# Side-chain preferences of a nanobody designed against cotton profilin

The target is profilin from Gossypium (cotton).

Target sequence: MSWQTYVDEHLMCDIDGTGHHLTAAAIIGHDGSVWAQSSKFPQLKGNETTDIMKDFDQPGHLAPTGLHIEGVKYMVIQGEPGAVIRGKKGPGGITIKKTAQALIFGIYEEPVTPGQCNLVVERLGDYLAEQGL

Starting nanobody sequence, numbered sequentially along the chain: QVQLAESGGGLVQPGGSLRLSCSASGGTEDILLMGWYRQAPGKQRELVASISMNESGTTNYADSVKGRFTISRDNVEKRVYLEMNNLKPEDTAVYYCNAINEEGFYWGQGTQVTVSS

Backbone model:
Amino acid sequence: MSWQTYVDEHLMCDIDGTGHHLTAAAIIGHDGSVWAQSSKFPQLKGNETTDIMKDFDQPGHLAPTGLHIEGVKYMVIQGEPGAVIRGKKGPGGITIKKTAQALIFGIYEEPVTPGQCNLVVERLGDYLAEQGL
Amino acid sequence: QVQLAESGGGLVQPGGSLRLSCSASGGTEDILLMGWYRQAPGKQRELVASISMNESGTTNYADSVKGRFTISRDNVEKRVYLEMNNLKPEDTAVYYCNAINEEGFYWGQGTQVTVSS
């Protein structure tokens, strides 16, 4: 199964029969290399990837300055230290799940809820972790 | 279809050293990352070390092996090596080579490493 299939069929899918979808999604290596992404996914800057990885290593790193995605600022909200970063921007937000080899991104806007985005992103992350990734 | 061939496993005494080797073949797809995982009996497969196959050559190590193990690569030959020093009985496991490309992820057959007096 290709990484693009994971993005298209497991991240950008209809969320639990609601008829709603994430706005954008991607699977990105810890070094910032894009393994796959949806057509609208922002292009991360090098410092943005580095800051995300630093926050996973040192929880709280992003809180003072915010999470930036192609220059767009998200307010960092309660995540899971070392495992999940969550951000909020107006009626939307972002979930980033870290696995041993990858970062899984989901970006949402209303009517998708933060919980729905978390579910979709973290479900794939847990599955990949079970495969050893 | 990436195919991975491991070698270099064996029996060694505590404090000894081994060098594992893995070669990738097949396809023309670009490999993004290669690495080593291990699985001890009754435990889950765990990442030991990985190295980016792009220009950066970025490495990653499990905490349990930092300072003792070194991953390196030959990007021309599409080979990776794991130099394991100061081996301990808890390093006993089957070691698997891993590769990631745009089409997915691949595992080698595994090579047994046994650390015993």

All structures and binding outcomes described here are computed predictions, and none has been measured experimentally.

## CDR1, CDR3 and the target's tryptophans

The first round combines L32→I in CDR1 with S50→L in CDR2, and predicted affinity falls sharply relative to the starting design, the initial baseline. In that design, binder L32 rests against target W35, while binder S50 only grazes target Q101. The variant cannot be placed on the target with confidence, so its contacts are unknown. Either isoleucine's branching near the backbone or leucine's added bulk could disturb the fit, and both substitutions are discarded.

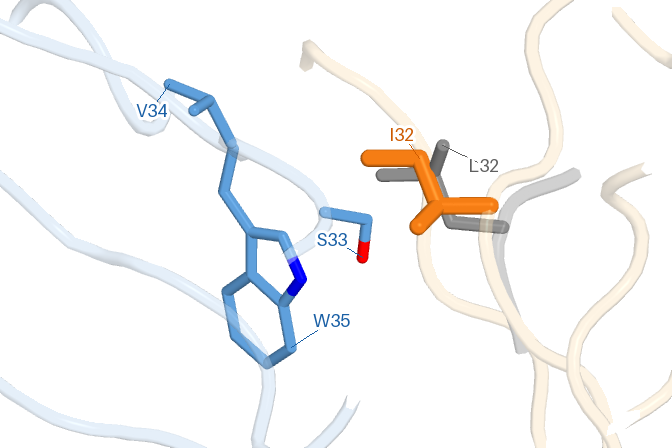
L32→I near target S33, V34 and W35, with the old side chain gray, the new one orange and target residues blue. Each close-up shows one of several predicted models, with close polar atoms joined by dashes; the text counts only contacts that most of the models share.

G104→F, in CDR3, is predicted to be strongly deleterious. The binder's glycine lies at the edge of contact with target M1 and W3. Phenylalanine extends that reach to target Y6, but meets all three only lightly. These contacts do not explain so large a loss, although the loop may need the backbone freedom of glycine.

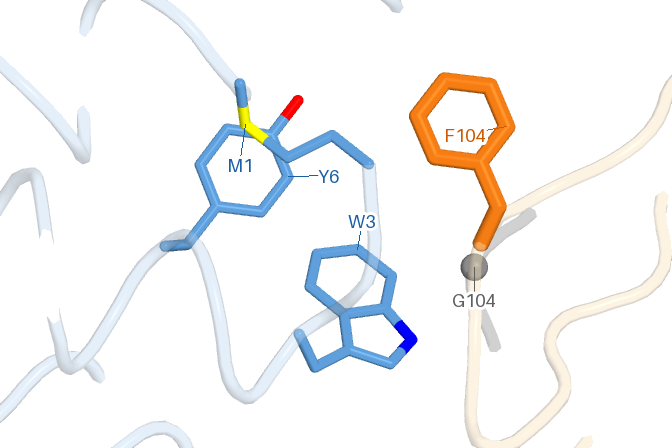
G104→F with target M1, W3 and Y6.

With I100→E, also in CDR3, predicted binding is greatly reduced. Binder I100 lies against target W3, W35 and Q101, offering a nonpolar surface to two aromatic rings. The glutamate instead forms a salt bridge with target K88, in a different binding pose. A charge is probably too costly to bury between the tryptophans, and the new ion pair does not make up for the original arrangement.

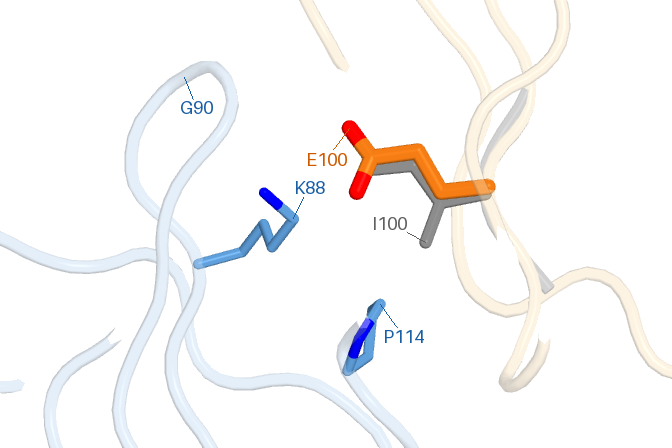
I100→E with target K88, G90 and P114, the old binder superimposed on the new pose.

The next round tests G104→L, which is predicted to weaken binding, though less severely than phenylalanine. Leucine makes real contact with target M1, where glycine hardly did, and binder L33 gains a contact with target Q101. Since added contact again brings no benefit, the cost may lie in the conformation of CDR3. Glycine stays.

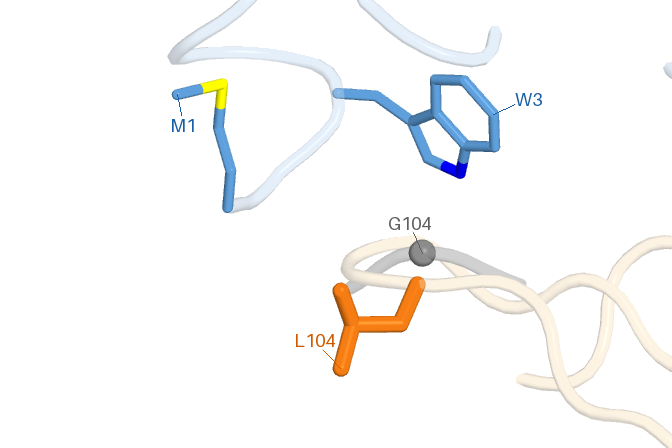
G104→L with target M1 and W3.

Pairing S50→Q in CDR2 with E102→Y in CDR3 makes predicted affinity fall steeply. Both original binder residues are peripheral, S50 brushing target Q101 and E102 brushing target S2 and W3. No reliable complex emerges for the variant, and the effects of the two larger side chains cannot be separated. The starting design remains the baseline.

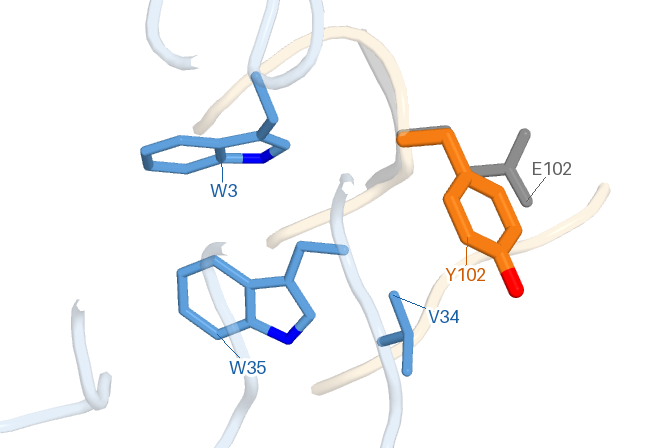
E102→Y with target W3, V34 and W35.

## CDR2 and the target loops at H30 and Q101

T58→Y, in CDR2, is predicted to strengthen binding. Threonine scarcely reaches target D31, whereas the tyrosine ring lies against both target H30 and D31. Elsewhere, binder S56 gains a hydrogen bond to target D31, binder I100 meets target L133, and binder E102 forms a backbone-to-backbone hydrogen bond with target W3. The ring plausibly fills space that threonine leaves open and helps seat the whole binder. This variant becomes the baseline.

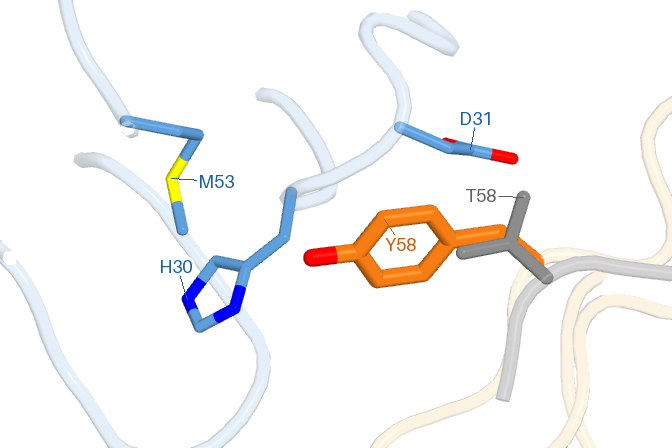
T58→Y with target H30, D31 and M53.

S50→K leaves predicted binding essentially unchanged. In the current baseline, binder S50 forms a hydrogen bond with target Q101. Lysine keeps that partner and adds hydrogen bonds to target H30 and the backbone of target A100. The cost of ordering and desolvating a long, charged side chain may offset these additions, and serine is retained.

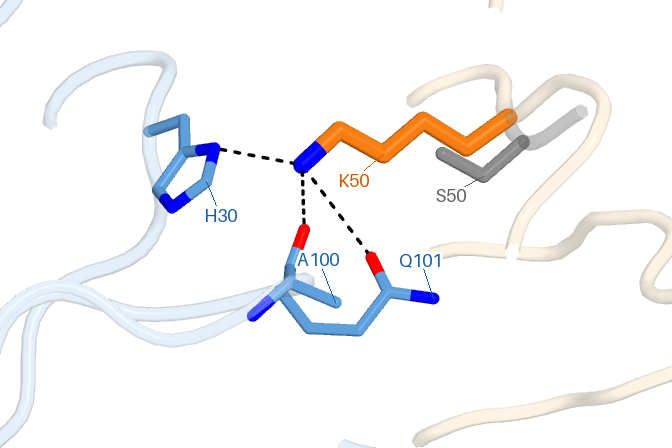
S50→K with target H30, A100 and Q101.

The opposite charge, S50→D, is predicted to diminish binding severely. The hydrogen bond to target Q101 is lost as the binder adopts another pose, with the aspartate against target M75 and in a salt bridge with target K88. Unlike serine and lysine, a carboxylate cannot donate a hydrogen bond, and it may also be unwelcome near target D31. As with I100→E, an acidic substitution pairs with target K88 in a less favorable complex, and it is not kept.

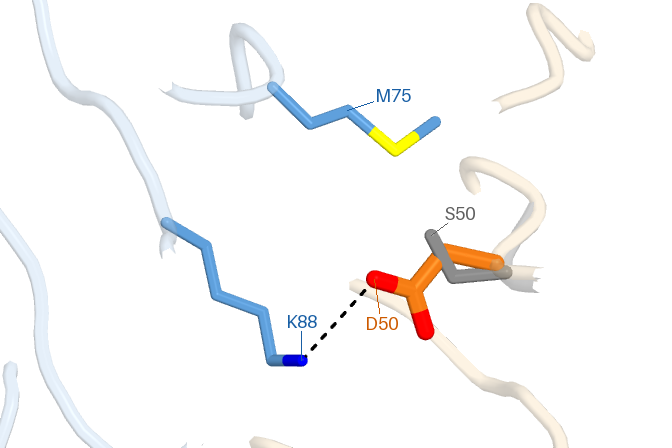
S50→D with target M75 and K88, the old binder superimposed on the new pose.

## CDR3 and the target's two termini

Predicted affinity rises with F105→P in CDR3. Phenylalanine contacts target W3, Q131 and L133; proline keeps W3 and L133 but gives up Q131, and binder I100 loses its own contact with target L133. The gain therefore has no obvious source in the contacts. Proline may hold the loop in a suitable shape while still presenting a nonpolar ring to the target. It joins Y58 in the baseline.

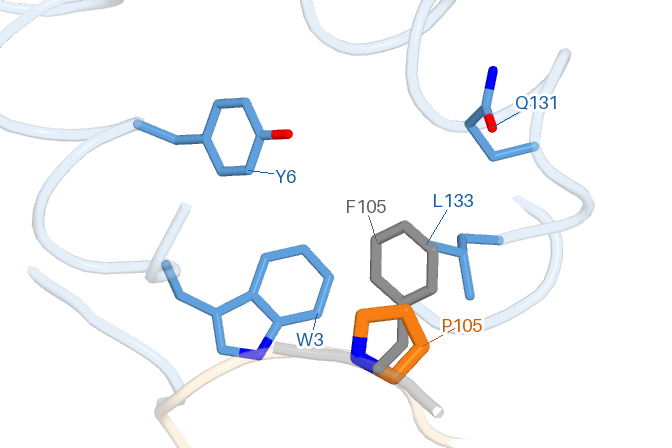
F105→P with target W3, Y6, Q131 and L133.

I100→Q is predicted to be highly deleterious. Of the isoleucine's partners, target W3, W35 and Q101, glutamine retains only W35. The pose shifts, breaking the hydrogen bond from binder N98 to target Q101 and separating binder P105 from target L133. Because a neutral amide fares poorly here just as glutamate does, charge alone is unlikely to be the problem. The site appears to need a hydrophobic side chain.

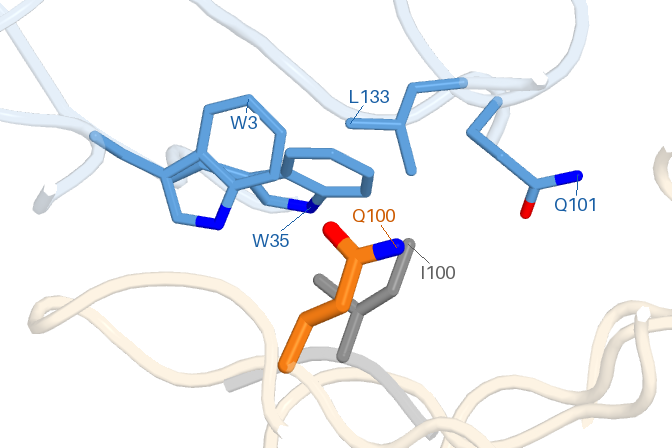
I100→Q with target W3, W35, Q101 and L133.

At the base of CDR3, N98→R greatly reduces predicted binding. Asparagine makes a hydrogen bond to target Q101, while the longer arginine lies against target L133 instead. Binder S50 also loses its hydrogen bond to target Q101, and binder L33 trades contact with target W35 for Q101. Arginine seems too large to preserve the polar network around this glutamine, so the baseline keeps N98.

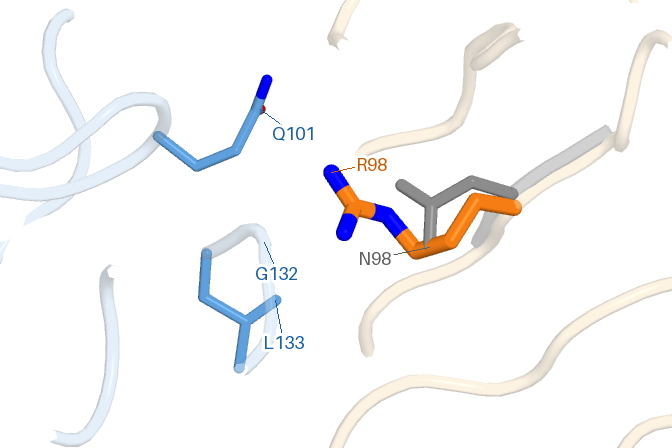
N98→R with target Q101, G132 and L133.

Together, L33→V in CDR1 and E102→R in CDR3 are predicted to be beneficial. Binder L33 rests on target W35, whereas valine only skims W35 and Q101. Binder E102 has a backbone hydrogen bond with target W3, which gives way to light contacts between arginine and target S2, W3, V34 and W35. Elsewhere, binder S52 settles against target D31, binder N60 exchanges its hydrogen bond to the backbone of target A100 for one to target H30, and binder S50 loses its bond to target Q101.

Neither substituted residue gains a firm contact, so the benefit may come from a subtle reseating of the binder, and it cannot be assigned to either one alone. Both are carried into the baseline.

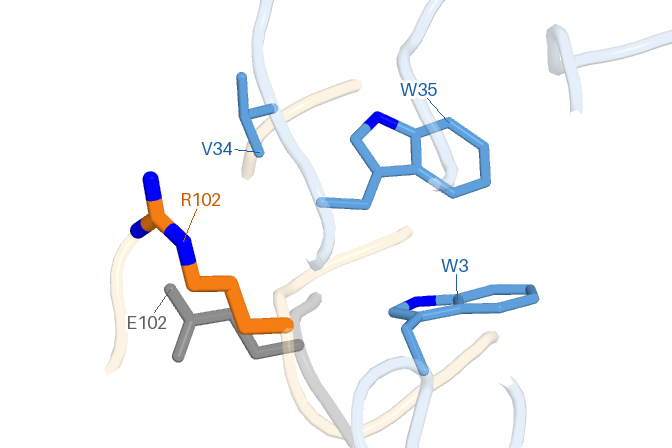
E102→R with target W3, V34 and W35.

## The polar surface around target D31

S50→R is predicted to be neutral. Serine is now only marginally in contact with target Q101, and arginine restores a hydrogen bond to it. However, binder L47 loses its contact with target Q101, and binder N60 its hydrogen bond to target H30. These changes may roughly cancel. As with lysine, a long basic side chain is tolerated without advantage, and serine stays.

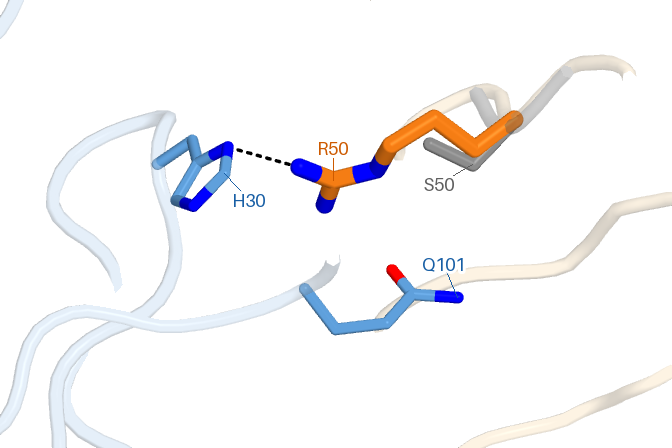
S50→R with target H30 and Q101.

Nearby in CDR2, S52→R lowers predicted affinity. Serine sits against target D31 and forms a hydrogen bond with it. Arginine stays in contact, makes a salt bridge with that aspartate and bonds to the backbone of target Q101. Binder S50 and S56 gain hydrogen bonds to target Q101 and D31 respectively, but binder N98 loses its bond to Q101. The contacts look favorable overall and do not readily explain the decline; crowding, or the loss of the N98 bond, may contribute. The baseline is unaltered.

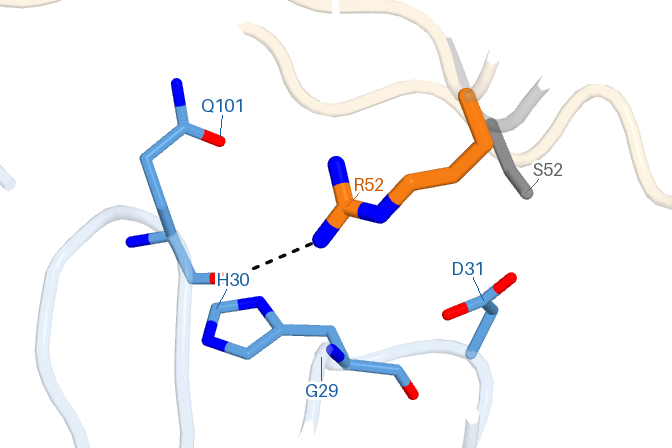
S52→R with target G29, H30, D31 and Q101.

The combination of N54→D in CDR2 and R102→I in CDR3 is predicted to weaken binding substantially. Binder N54 forms a hydrogen bond with target D31, and aspartate replaces this with a close approach of two negative charges. Isoleucine at binder position 102 exchanges arginine's light contacts for a backbone hydrogen bond with target W3, while binder L47 loses contact with target Q101. Repulsion at D31 is the likeliest cause, although the round does not isolate it. Neither substitution is adopted.

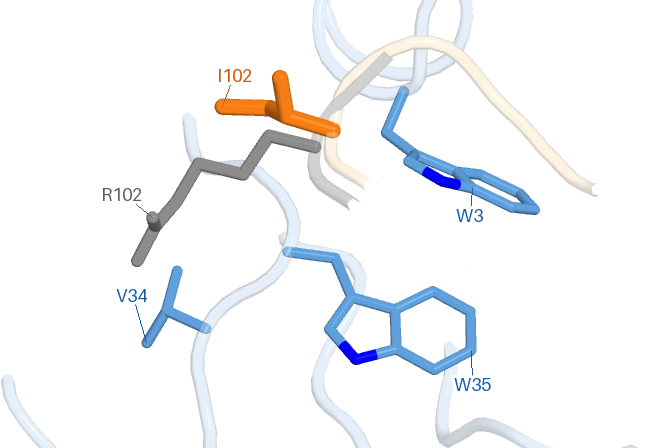
R102→I with target W3, V34 and W35.

## What the target asks of a binder

The best design overall carries L33→V, T58→Y, E102→R and F105→P. Its predicted binding is much stronger than that of the starting design, and its interface is modelled with confidence.

Final sequence: QVQLAESGGGLVQPGGSLRLSCSASGGTEDILVMGWYRQAPGKQRELVASISMNESGYTNYADSVKGRFTISRDNVEKRVYLEMNNLKPEDTAVYYCNAINREGPYWGQGTQVTVSS

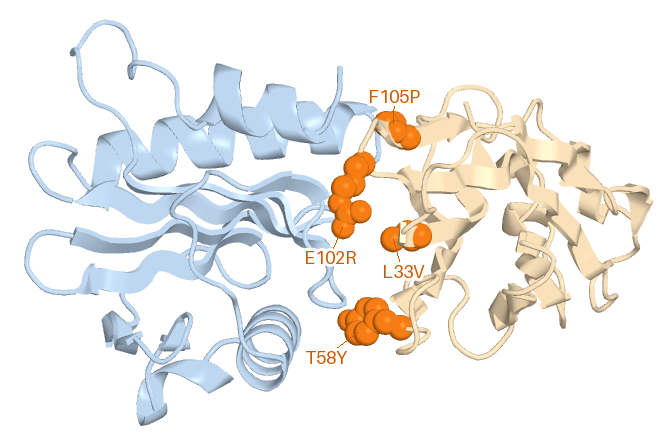
The final complex, with the target pale blue, the binder pale orange and side chains that differ from the start shown as orange spheres.

The predictions favor nonpolar side chains against the target's tryptophans. Binder I100 contacts both target W3 and W35, and neither polar replacement is tolerated. Around it, binder L32 covers target W35, the backbone of binder N101 bonds to target W3, and binder P105, which is preferred to phenylalanine, meets target W3 and L133. Binder position 104 is best left as glycine. Valine at 33 and arginine at 102 are supported only as a pair.

At target H30 and D31, the predictions favor tyrosine at binder position 58, alongside small, neutral hydrogen-bonding residues: binder S52 and N54 for D31, and binder N60 for H30. Target Q101 takes hydrogen bonds from binder N98 and framework Y37, which also engages target G132, while framework L47 covers target A100 and Q101. These two framework positions are never varied, so their importance is inferred from the modelled contacts. Binder position 50 accepts serine, lysine or arginine about equally.

The predictions argue against acidic residues at binder positions 50 and 100, and probably 54, against arginine at 52 or 98, and against bulky side chains at 104. On this surface, an added salt bridge or hydrogen bond does not by itself raise predicted affinity, and the favored designs preserve both the hydrophobic contact at the tryptophans and the compact polar network beside it.